# Nanobody variants against Spiroplasma holo-[acyl-carrier-protein] synthase

The target was holo-[acyl-carrier-protein] synthase from Spiroplasma, an enzyme that attaches phosphopantetheine to acyl carrier protein. The site was mostly helical, with neighbouring strand and loop residues, and mixed aromatic side chains with charged ones.

Target sequence: MKNVGIDIIEINRMQLKPEFIKRYLSQEEWKEFQTLATEFSKKQFLASKWALKEAIYKALPSEHLVFDQINITENEYGQPTVKIKDYQISLSLSHNQTNVVAIAICH

Starting nanobody: EVQLVESGGGLVQPGGSLTLSCAASGFTFEFYNMAWYRQAPGKKRELVAGINPIEFTLYADSVKGRFTISRDNAKNSVYLQMNSLRAEDTAVYYCAASEFALEKLRTTADYWGQGTLVTVSS

Computed backbone of the complex, before any changes:
Amino acid sequence: MKNVGIDIIEINRMQLKPEFIKRYLSQEEWKEFQTLATEFSKKQFLASKWALKEAIYKALPSEHLVFDQINITENEYGQPTVKIKDYQISLSLSHNQTNVVAIAICH
Amino acid sequence: EVQLVESGGGLVQPGGSLTLSCAASGFTFEFYNMAWYRQAPGKKRELVAGINPIEFTLYADSVKGRFTISRDNAKNSVYLQMNSLRAEDTAVYYCAASEFALEKLRTTADYWGQGTLVTVSS
């Protein structure tokens, strides 16, 4: 059975309260978040990570995932990647000015 | 100590409306997904509606278009507006809370209220 998760997040709904954000971002993601210059880029970053982690959770329904323990990085092509146990997970993300869409496929 | 206290249940005729409320304490309400579940006699508890900290929602197919979940972070409260009620909506309704993925609510929650009875009958 193919394990696929998809999620959509409205960028402008993201709230930038530090104690809230730290619950959802890994330590490395939090450090990257703090380098962002604009409110919009911060909201887009947070929405992107949130959508990806929701999609990952949907693709791995038997796992008890804690979002700040999931670290999403980018490969040399700018594609999101993640390492969770021995799973082979493909991630993709797209956005416009209002929404982020994320997909996760566990092979 | 976490407490979730439901109110607003009662007897209502088919086609009627009710608003359920849930007052929360003992945790940082604005960081949690909140949800309503229900359990009819002899049936499993089922998710009715969920809402995450930024007000994204999910609904059971059976209530979509009739029920609306909302939250008020200033009052540490979550609400369920139930319209166009049917006999099959009769159940004990439970307020619940969970961290992280909104989708987790389809399987479980971390904290539960005591429940409030809704009876839809002529």
């Amino acid at each position: 059975m193919k394990n696929v998760g998809i999620d959509i997040i409205e960028i402008n709904r993201m709230q930038l309260k530090p104690e809230f954000i730290k619950r959802y971002l890994s330590q490395e993601e939090w450090k990257e978040f703090q380098t962002l210059a604009t409110e919009f880029s911060k909201k887009q970053f947070l929405a992107s990570k949130w959508a990806l982690k929701e999609a990952i959770y949907k693709a791995l329904p038997s796992e008890h995932l804690v979002f700040d323990q999931i670290n999403i990085t980018e490969n040399e092509y700018g594609q999101p990647t993640v390492k969770i146990k021995d799973y082979q997970i493909s991630l993709s993300l797209s956005h416009n000015q209002t929404n982020v869409v994320a997909i996760a496929i566990c092979h | 100590e976490v407490q979730l206290v439901e109110s607003g249940g009662g007897l209502v005729q088919p086609g009627g409306s009710l608003t359920l409320s849930c007052a929360a304490s003992g945790f940082t309400f604005e960081f949690y997904n909140m949800a309503w579940y229900r359990q009819a006699p002899g049936k499993k508890r089922e998710l009715v509606a969920g809402i995450n900290p930024i007000e994204f929602t999910l609904y059971a197919d059976s209530v979509k278009g009739r029920f609306t979940i909302s939250r008020d972070n200033a009052k540490n409260s979550v609400y369920l507006q139930m319209n166009s009620l049917r006999a099959e909506d009769t159940a004990v309704y439970y307020c619940a809370a969970s961290e992280f993925a909104l989708e987790k609510l389809r399987t479980t929650a971390d904290y539960w209220g005591q429940g409030t009875l809704v009876t839809v009958s002529s």

All structures and outcomes here came from computational prediction, and no affinity was measured. Numbering is sequential along each chain and follows no antibody scheme. Every mutation was in the binder, and each mutant was made from and compared with the baseline, the best design up to that point.

## 1. Glu55 to Gly and Glu103 to Ser

Changing Glu55 to Gly and Glu103 to Ser made binding less likely, by the model. In CDR2, Glu55 had formed a backbone hydrogen bond with target Arg13, while Glu103 in CDR3 had rested against target Tyr57 and Lys58. The mutant had no reliable pose, and the two effects could not be separated.

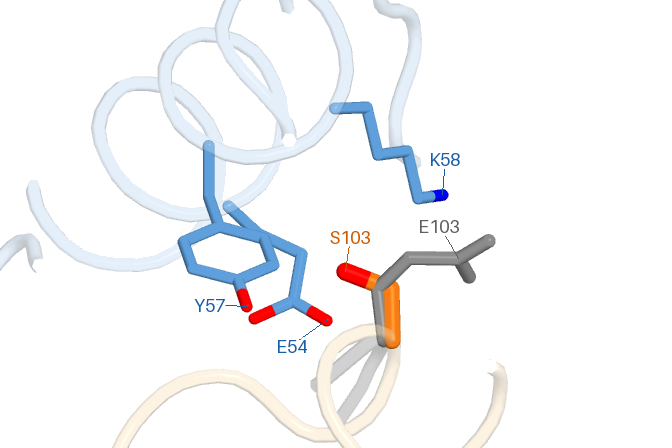
Binder Glu103 to Ser, with the old side chain gray, the new one orange, and target Glu54, Tyr57 and Lys58 blue. Dashes in these pictures mark polar contacts in a single prediction; the text follows the consensus of the predictions, so the two can differ.

## 2. Phe56 to Tyr and Phe100 to His

With Phe56 to Tyr and Phe100 to His, the nanobody was predicted less likely to bind. Phe56 had lain against target Ile9, Glu10 and Arg13, and Phe100 against target Val66 and Phe67. More polar rings may have suited these partly hydrophobic surfaces poorly, but the mutant's placement was too uncertain to tell.

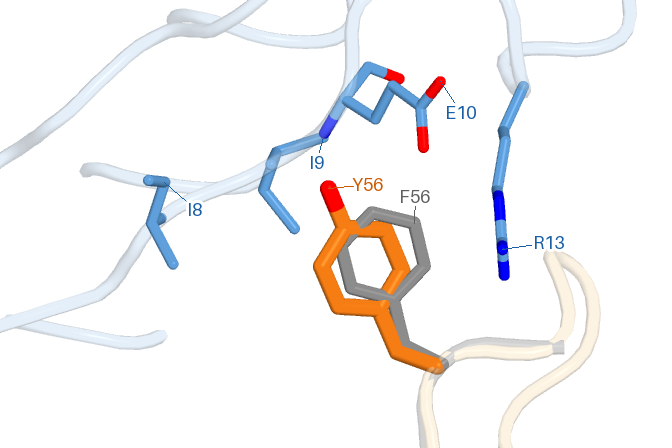
Binder Phe56 to Tyr, overlaid on the earlier pose beside target Ile9, Glu10 and Arg13.

## 3. Glu99 to Gln

Glu99 to Gln lowered the modelled likelihood of binding. This CDR3 glutamate had formed a salt bridge with target Arg23, and no dependable complex emerged without it. Glutamine is similar in size but neutral, which suggested that the charge mattered.

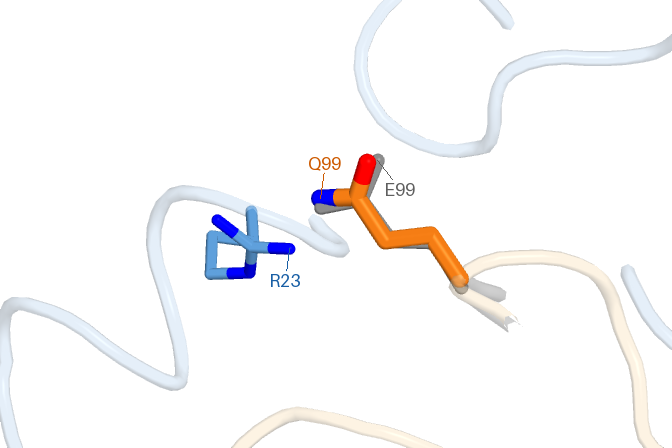
Binder Glu99 to Gln, laid onto the earlier pose near target Arg23.

## 4. Glu103 to Asp

The Glu103 to Asp mutant was less likely to bind, by the model. Glutamate had contacted target Tyr57 and Lys58, whereas the mutant could not be placed reliably. Aspartate is one methylene shorter, so negative charge alone apparently did not satisfy this position.

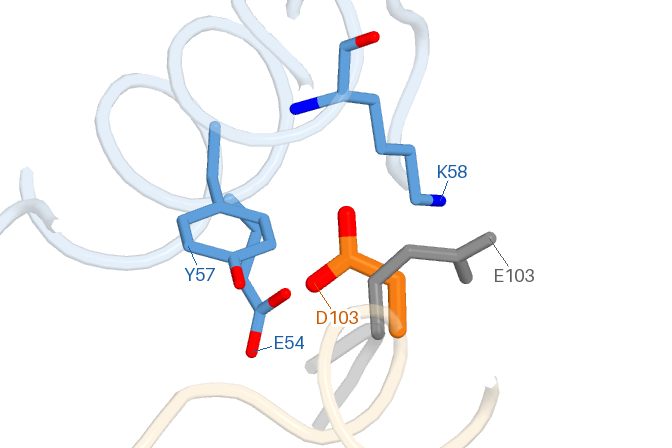
Binder Glu103 to Asp, superimposed on the earlier pose with target Glu54, Tyr57 and Lys58.

## 5. Glu30 to Asp, Ile54 to Leu and Phe100 to Leu

Together, Glu30 to Asp, Ile54 to Leu and Phe100 to Leu reduced the predicted chance of binding. Glu30 in CDR1 had paired with target Lys17, Ile54 in CDR2 had nestled against target Arg13, Met14 and Trp50, and Phe100 had met target Val66 and Phe67. Each mutation kept charge or hydrophobicity while altering shape, but the unresolved pose pointed to no single cause.

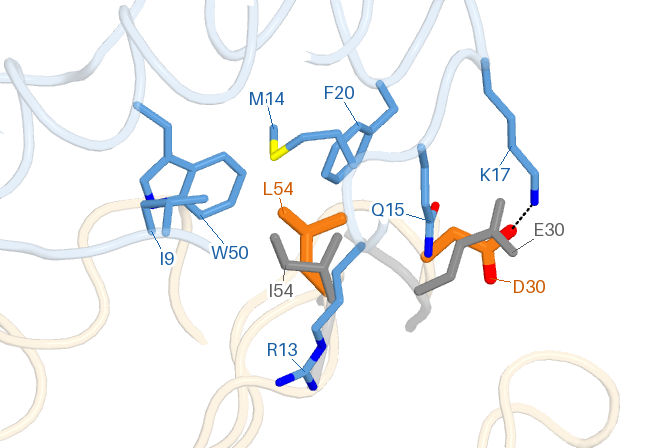
Binder Ile54 to Leu and Glu30 to Asp, with target Arg13, Met14, Lys17 and Trp50.

## 6. Tyr32 to Gly, Ile54 to Lys and Leu102 to Asp

The model rated the combination of Tyr32 to Gly, Ile54 to Lys and Leu102 to Asp less likely to bind. Tyr32 in CDR1 had grazed target Arg23, and Leu102 in CDR3 had made a backbone hydrogen bond with target Glu54. No trustworthy pose resulted. Possible costs included a charge beside target Met14 and Trp50 and a second acid near target Glu54.

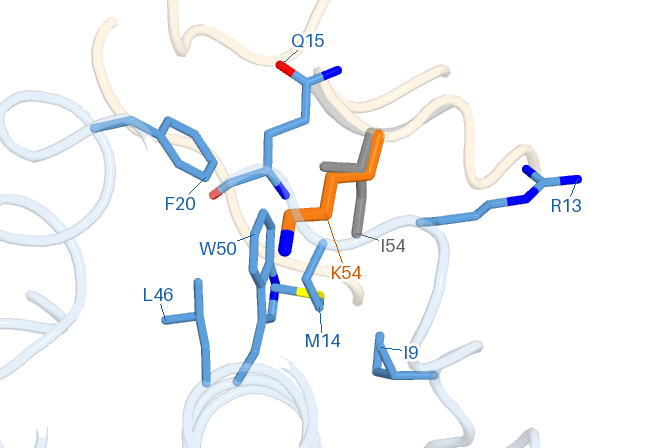
Binder Ile54 to Lys, overlaid on the earlier pose among target Arg13, Met14, Phe20 and Trp50.

## 7. Phe100 to Glu

Phe100 to Glu left the nanobody less likely to bind in the prediction. The ring had leaned on target Val66 and Phe67, and the mutant's position was uncertain. That nonpolar patch would probably offer a carboxylate little compensation for losing water.

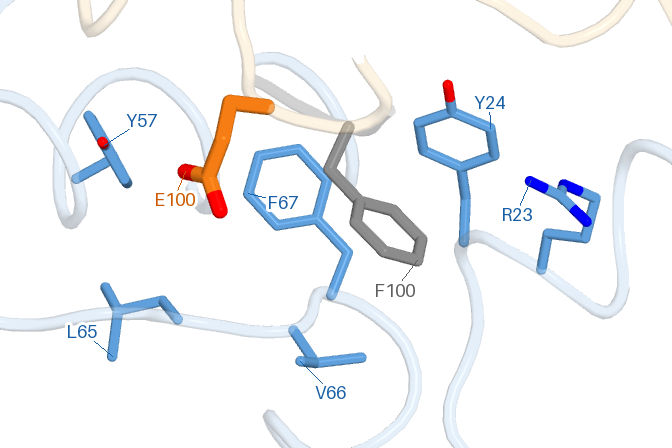
Binder Phe100 to Glu, placed on the earlier pose near target Val66 and Phe67.

## 8. Ile54 to Phe, Phe100 to Gly and Glu103 to Ala

The mutant carrying Ile54 to Phe, Phe100 to Gly and Glu103 to Ala was far more likely to bind, by the model, and replaced the starting design as the baseline. Phe54 lay against target Met14, Gln15, Phe20 and Trp50, while binder Pro53 lost its contact with that tryptophan. Gly100 only brushed target Trp50 and Phe67. Ala103 stayed against target Tyr57 and Lys58 and gained a backbone hydrogen bond to target Glu54.

The new ring may have fitted its aromatic neighbours better, and glycine may have let CDR3 settle differently. None of the three mutations was tested alone.

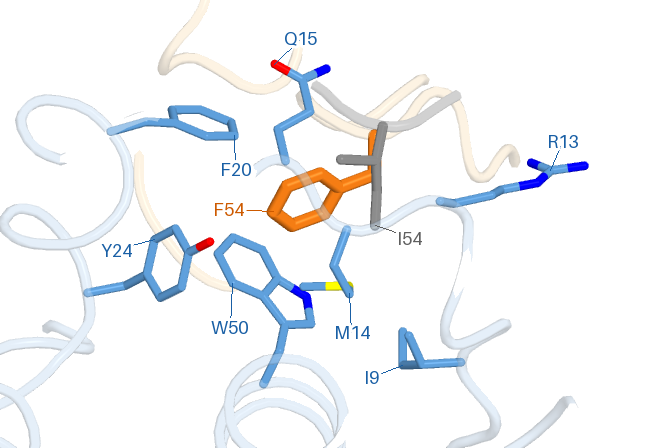
Binder Ile54 to Phe, with target Met14, Gln15, Phe20 and Trp50.

## 9. Phe31 to Asn

After Phe31 to Asn, the computed likelihood of binding fell sharply. This CDR1 ring had packed against target Glu19, Phe20 and Arg23, and the mutant lacked a credible pose. A small polar amide probably could not replace so broad a nonpolar face.

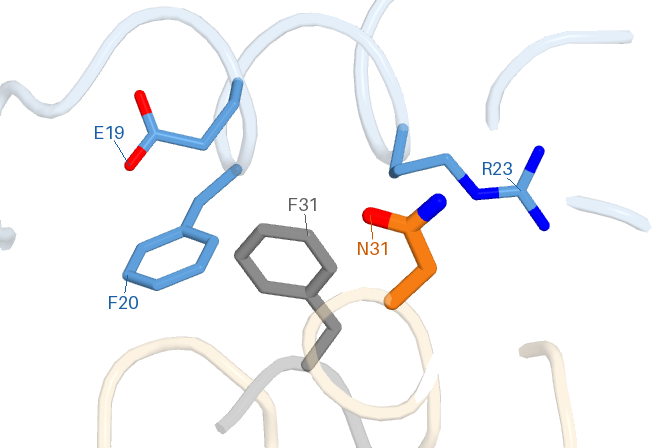
Binder Phe31 to Asn beside target Glu19, Phe20 and Arg23.

## 10. Phe56 to Ile

Phe56 to Ile made binding more likely, by the model, and was carried forward. Isoleucine kept the contacts with target Ile9 and Arg13 but gave up the one with Glu10. This part of the site apparently did not need an aromatic ring.

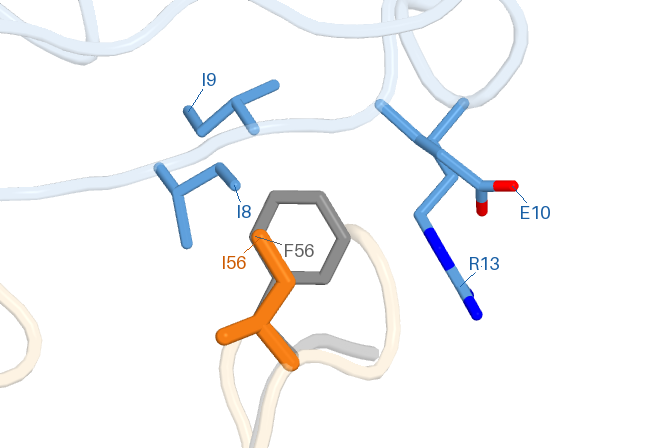
Binder Phe56 to Ile, with target Ile8, Ile9, Glu10 and Arg13.

## 11. Glu55 to Trp and Ala103 to Glu

Combining Glu55 to Trp with Ala103 to Glu raised the predicted chance of binding, and both entered the baseline. Glu55 had by then only skimmed target Arg13, whereas tryptophan packed against it, as indole rings often do with arginine. The restored Glu103 kept alanine's backbone hydrogen bond to target Glu54 and its contact with Lys58, and regained target Tyr57, which had slipped out of contact.

Two backbone hydrogen bonds disappeared, from binder Pro53 to target Gln15 and from binder Phe54 to target Arg13. The added packing may have outweighed them, though neither mutation could be credited alone.

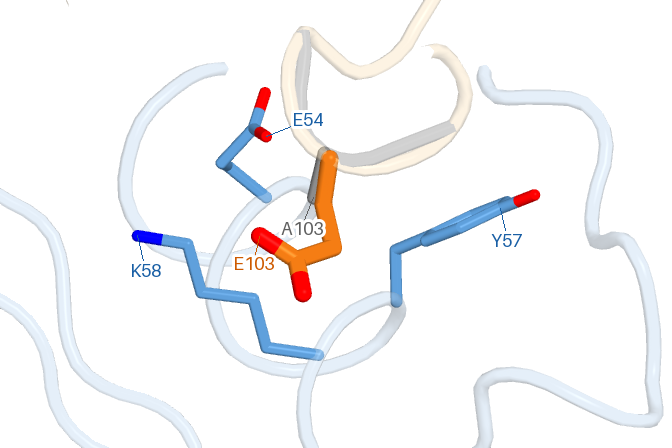
Binder Ala103 to Glu near target Glu54, Tyr57 and Lys58.

## 12. Tyr32 to Ala and Asn52 to Asp

Tyr32 to Ala with Asn52 to Asp gave a mutant that the model judged less likely to bind. Position 32 lost its faint contact with target Arg23, while position 52 in CDR2 grazed target Trp50 both before and after. These small differences did not explain the decline.

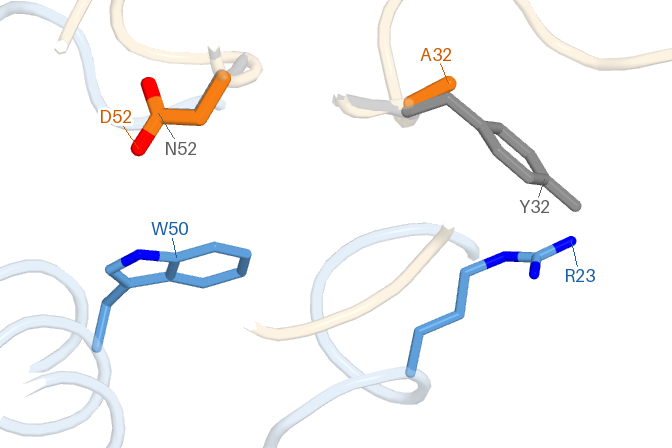
Binder Asn52 to Asp and Tyr32 to Ala, with target Arg23 and Trp50.

## 13. Asn52 to Thr, Phe54 to Leu and Glu99 to Asp

Binding was predicted to be much less likely with Asn52 to Thr, Phe54 to Leu and Glu99 to Asp. Asn52 had hardly touched the target, but Phe54 had contacted target Ile9, Arg13, Met14, Phe20 and Trp50, and Glu99 had paired with target Arg23. Losing the ring or shortening the acid could have been costly, although no reliable structure was available to distinguish the causes.

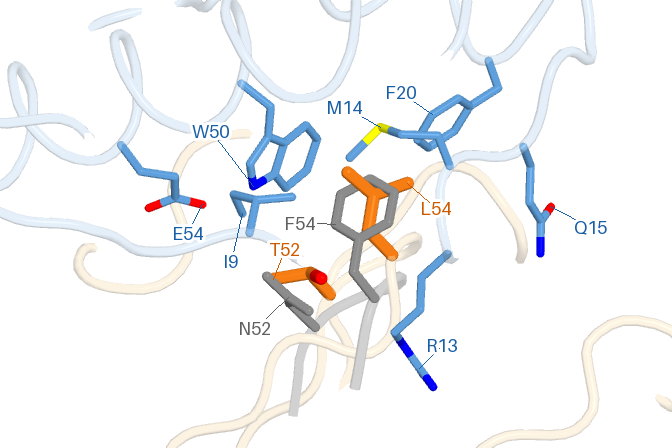
Binder Phe54 to Leu and Asn52 to Thr among target Arg13, Met14, Phe20 and Trp50.

## 14. Glu30 to Tyr

By the model, Glu30 to Tyr made the nanobody far less likely to bind. Tyrosine lay against target Lys17 and hydrogen-bonded to target Glu19, but the salt bridge to that lysine was gone, and binder Phe54 lost contact with target Ile9. The new interactions seemed a poor exchange for the charge pair.

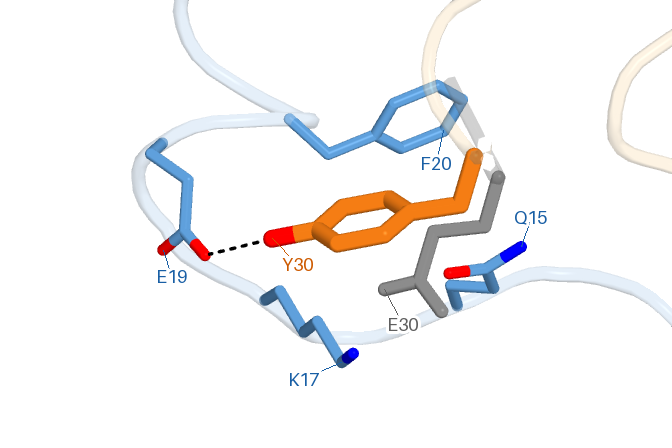
Binder Glu30 to Tyr, with target Gln15, Lys17, Glu19 and Phe20.

## 15. Ala101 to Phe

Ala101 to Phe greatly reduced the modelled likelihood of binding. This CDR3 alanine had sat against target Tyr57 and Phe67. Phenylalanine also reached target Lys53, Glu54, Leu65, Val66 and Ile70, while binder Phe54 parted from target Ile9. The extra contacts may have reflected crowding in a space suited to a methyl group.

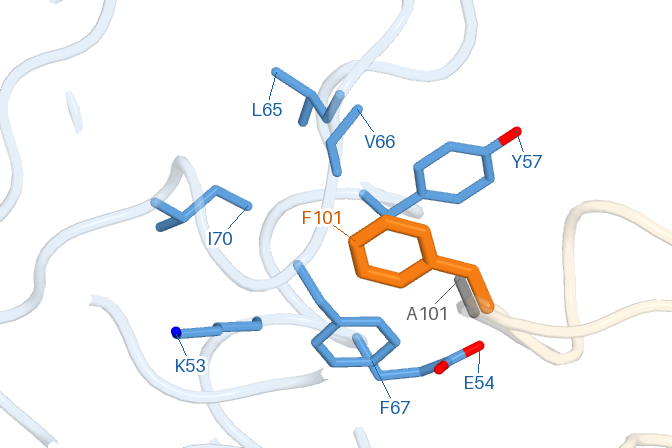
Binder Ala101 to Phe among target Lys53, Tyr57, Phe67 and Ile70.

## 16. Phe31 to Lys

The Phe31 to Lys mutant was much less likely to bind, according to the model. No convincing pose replaced the ring's packing against target Glu19, Phe20 and Arg23. As with asparagine, lost aromatic surface was a plausible cause, and that arginine may also have repelled lysine.

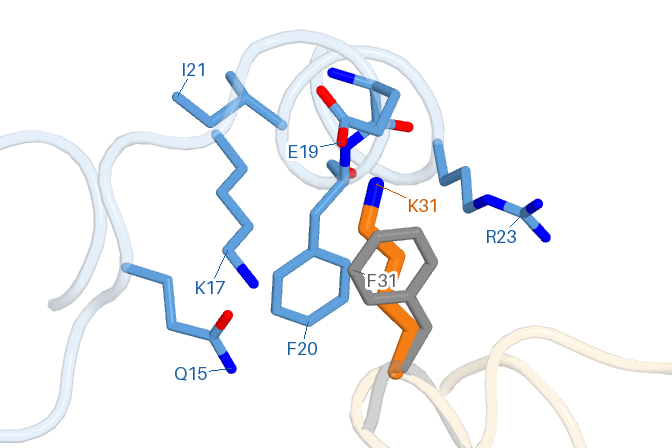
Binder Phe31 to Lys, overlaid on the earlier pose with target Glu19, Phe20 and Arg23.

## 17. Glu103 to Asp

On this baseline, Glu103 to Asp again lowered the predicted chance of binding. Aspartate still touched target Tyr57 and Lys58, but the backbone hydrogen bond to target Glu54 was lost. Because alanine had supported that bond, the likelier problem was a carboxylate held close to the backbone, rather than shortness itself.

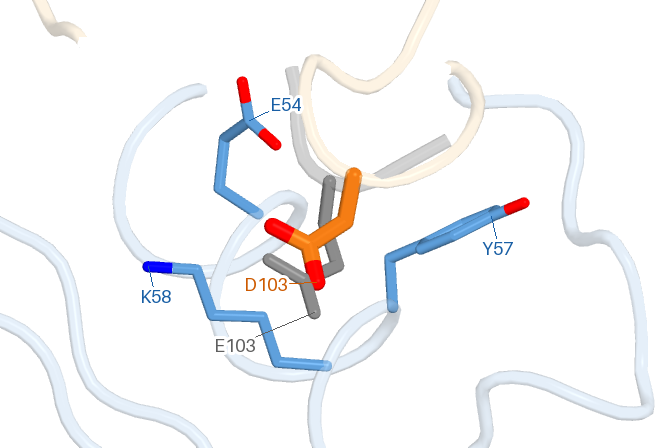
Binder Glu103 to Asp beside target Glu54, Tyr57 and Lys58.

## 18. Lys104 to Arg

Changing Lys104 to Arg in CDR3 made binding far less likely in the model. Both side chains were positively charged and rested on target Tyr57. The broader guanidinium group may have fitted poorly, but the contacts did not account for so large a drop.

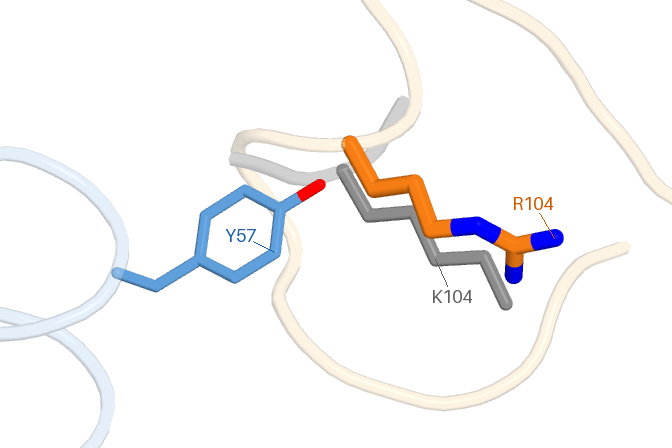
Binder Lys104 to Arg next to target Tyr57.

## 19. Ile56 to Ser

With Ile56 to Ser, the nanobody was more likely to bind, by the model, and the mutation was kept. In this baseline isoleucine only grazed target Ile8, and serine did the same, so the contacts left the gain unexplained. A small polar group may have suited a position with little packing left to do.

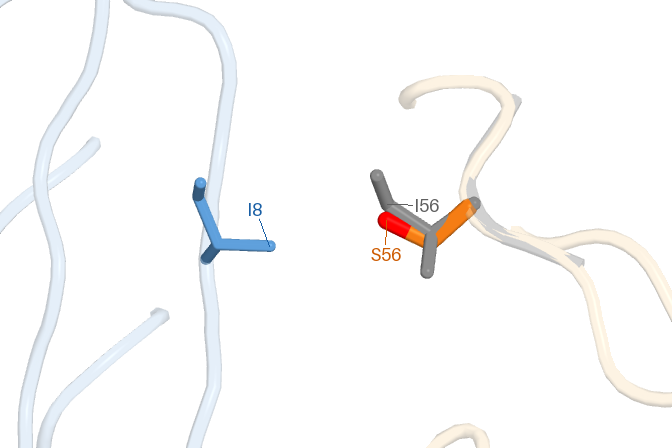
Binder Ile56 to Ser near target Ile8.

## What the predictions favored

Mutant 19 was the best design overall, with a confidently predicted interface and a far higher modelled likelihood of binding than the start. It carried Ile54 to Phe, Glu55 to Trp, Phe56 to Ser and Phe100 to Gly.

Final nanobody: EVQLVESGGGLVQPGGSLTLSCAASGFTFEFYNMAWYRQAPGKKRELVAGINPFWSTLYADSVKGRFTISRDNAKNSVYLQMNSLRAEDTAVYYCAASEGALEKLRTTADYWGQGTLVTVSS

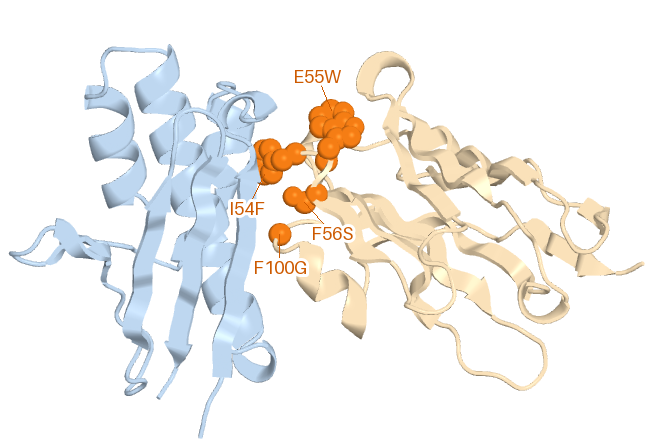
The whole final complex, with the target pale blue, the binder pale orange and side chains that differ from the start as orange spheres.

The predictions favored aromatic packing around target Phe20, supported by two salt bridges. Binder Phe31 covered target Glu19, Phe20 and Arg23, while binder Glu30 and Glu99 paired with target Lys17 and Arg23, respectively. Single mutations supported all three choices. Binder Phe54, against target Arg13, Met14, Phe20 and Trp50, and binder Trp55, against target Arg13, were also favored, though only alongside other mutations.

In CDR3, the model preferred a small Ala101 against target Tyr57 and Phe67, backbone hydrogen bonds from Leu102 and Glu103 to target Glu54, and Lys104 against target Tyr57. Binder positions 56 and 100 needed no bulk in the best design.

The predictions argued against polar replacements for binder Phe31, removing the charge at 30 or 99, an acid at 100 and a large ring at 101. Even mutations that preserved charge, aspartate at 103 and arginine at 104, made binding less likely by the model.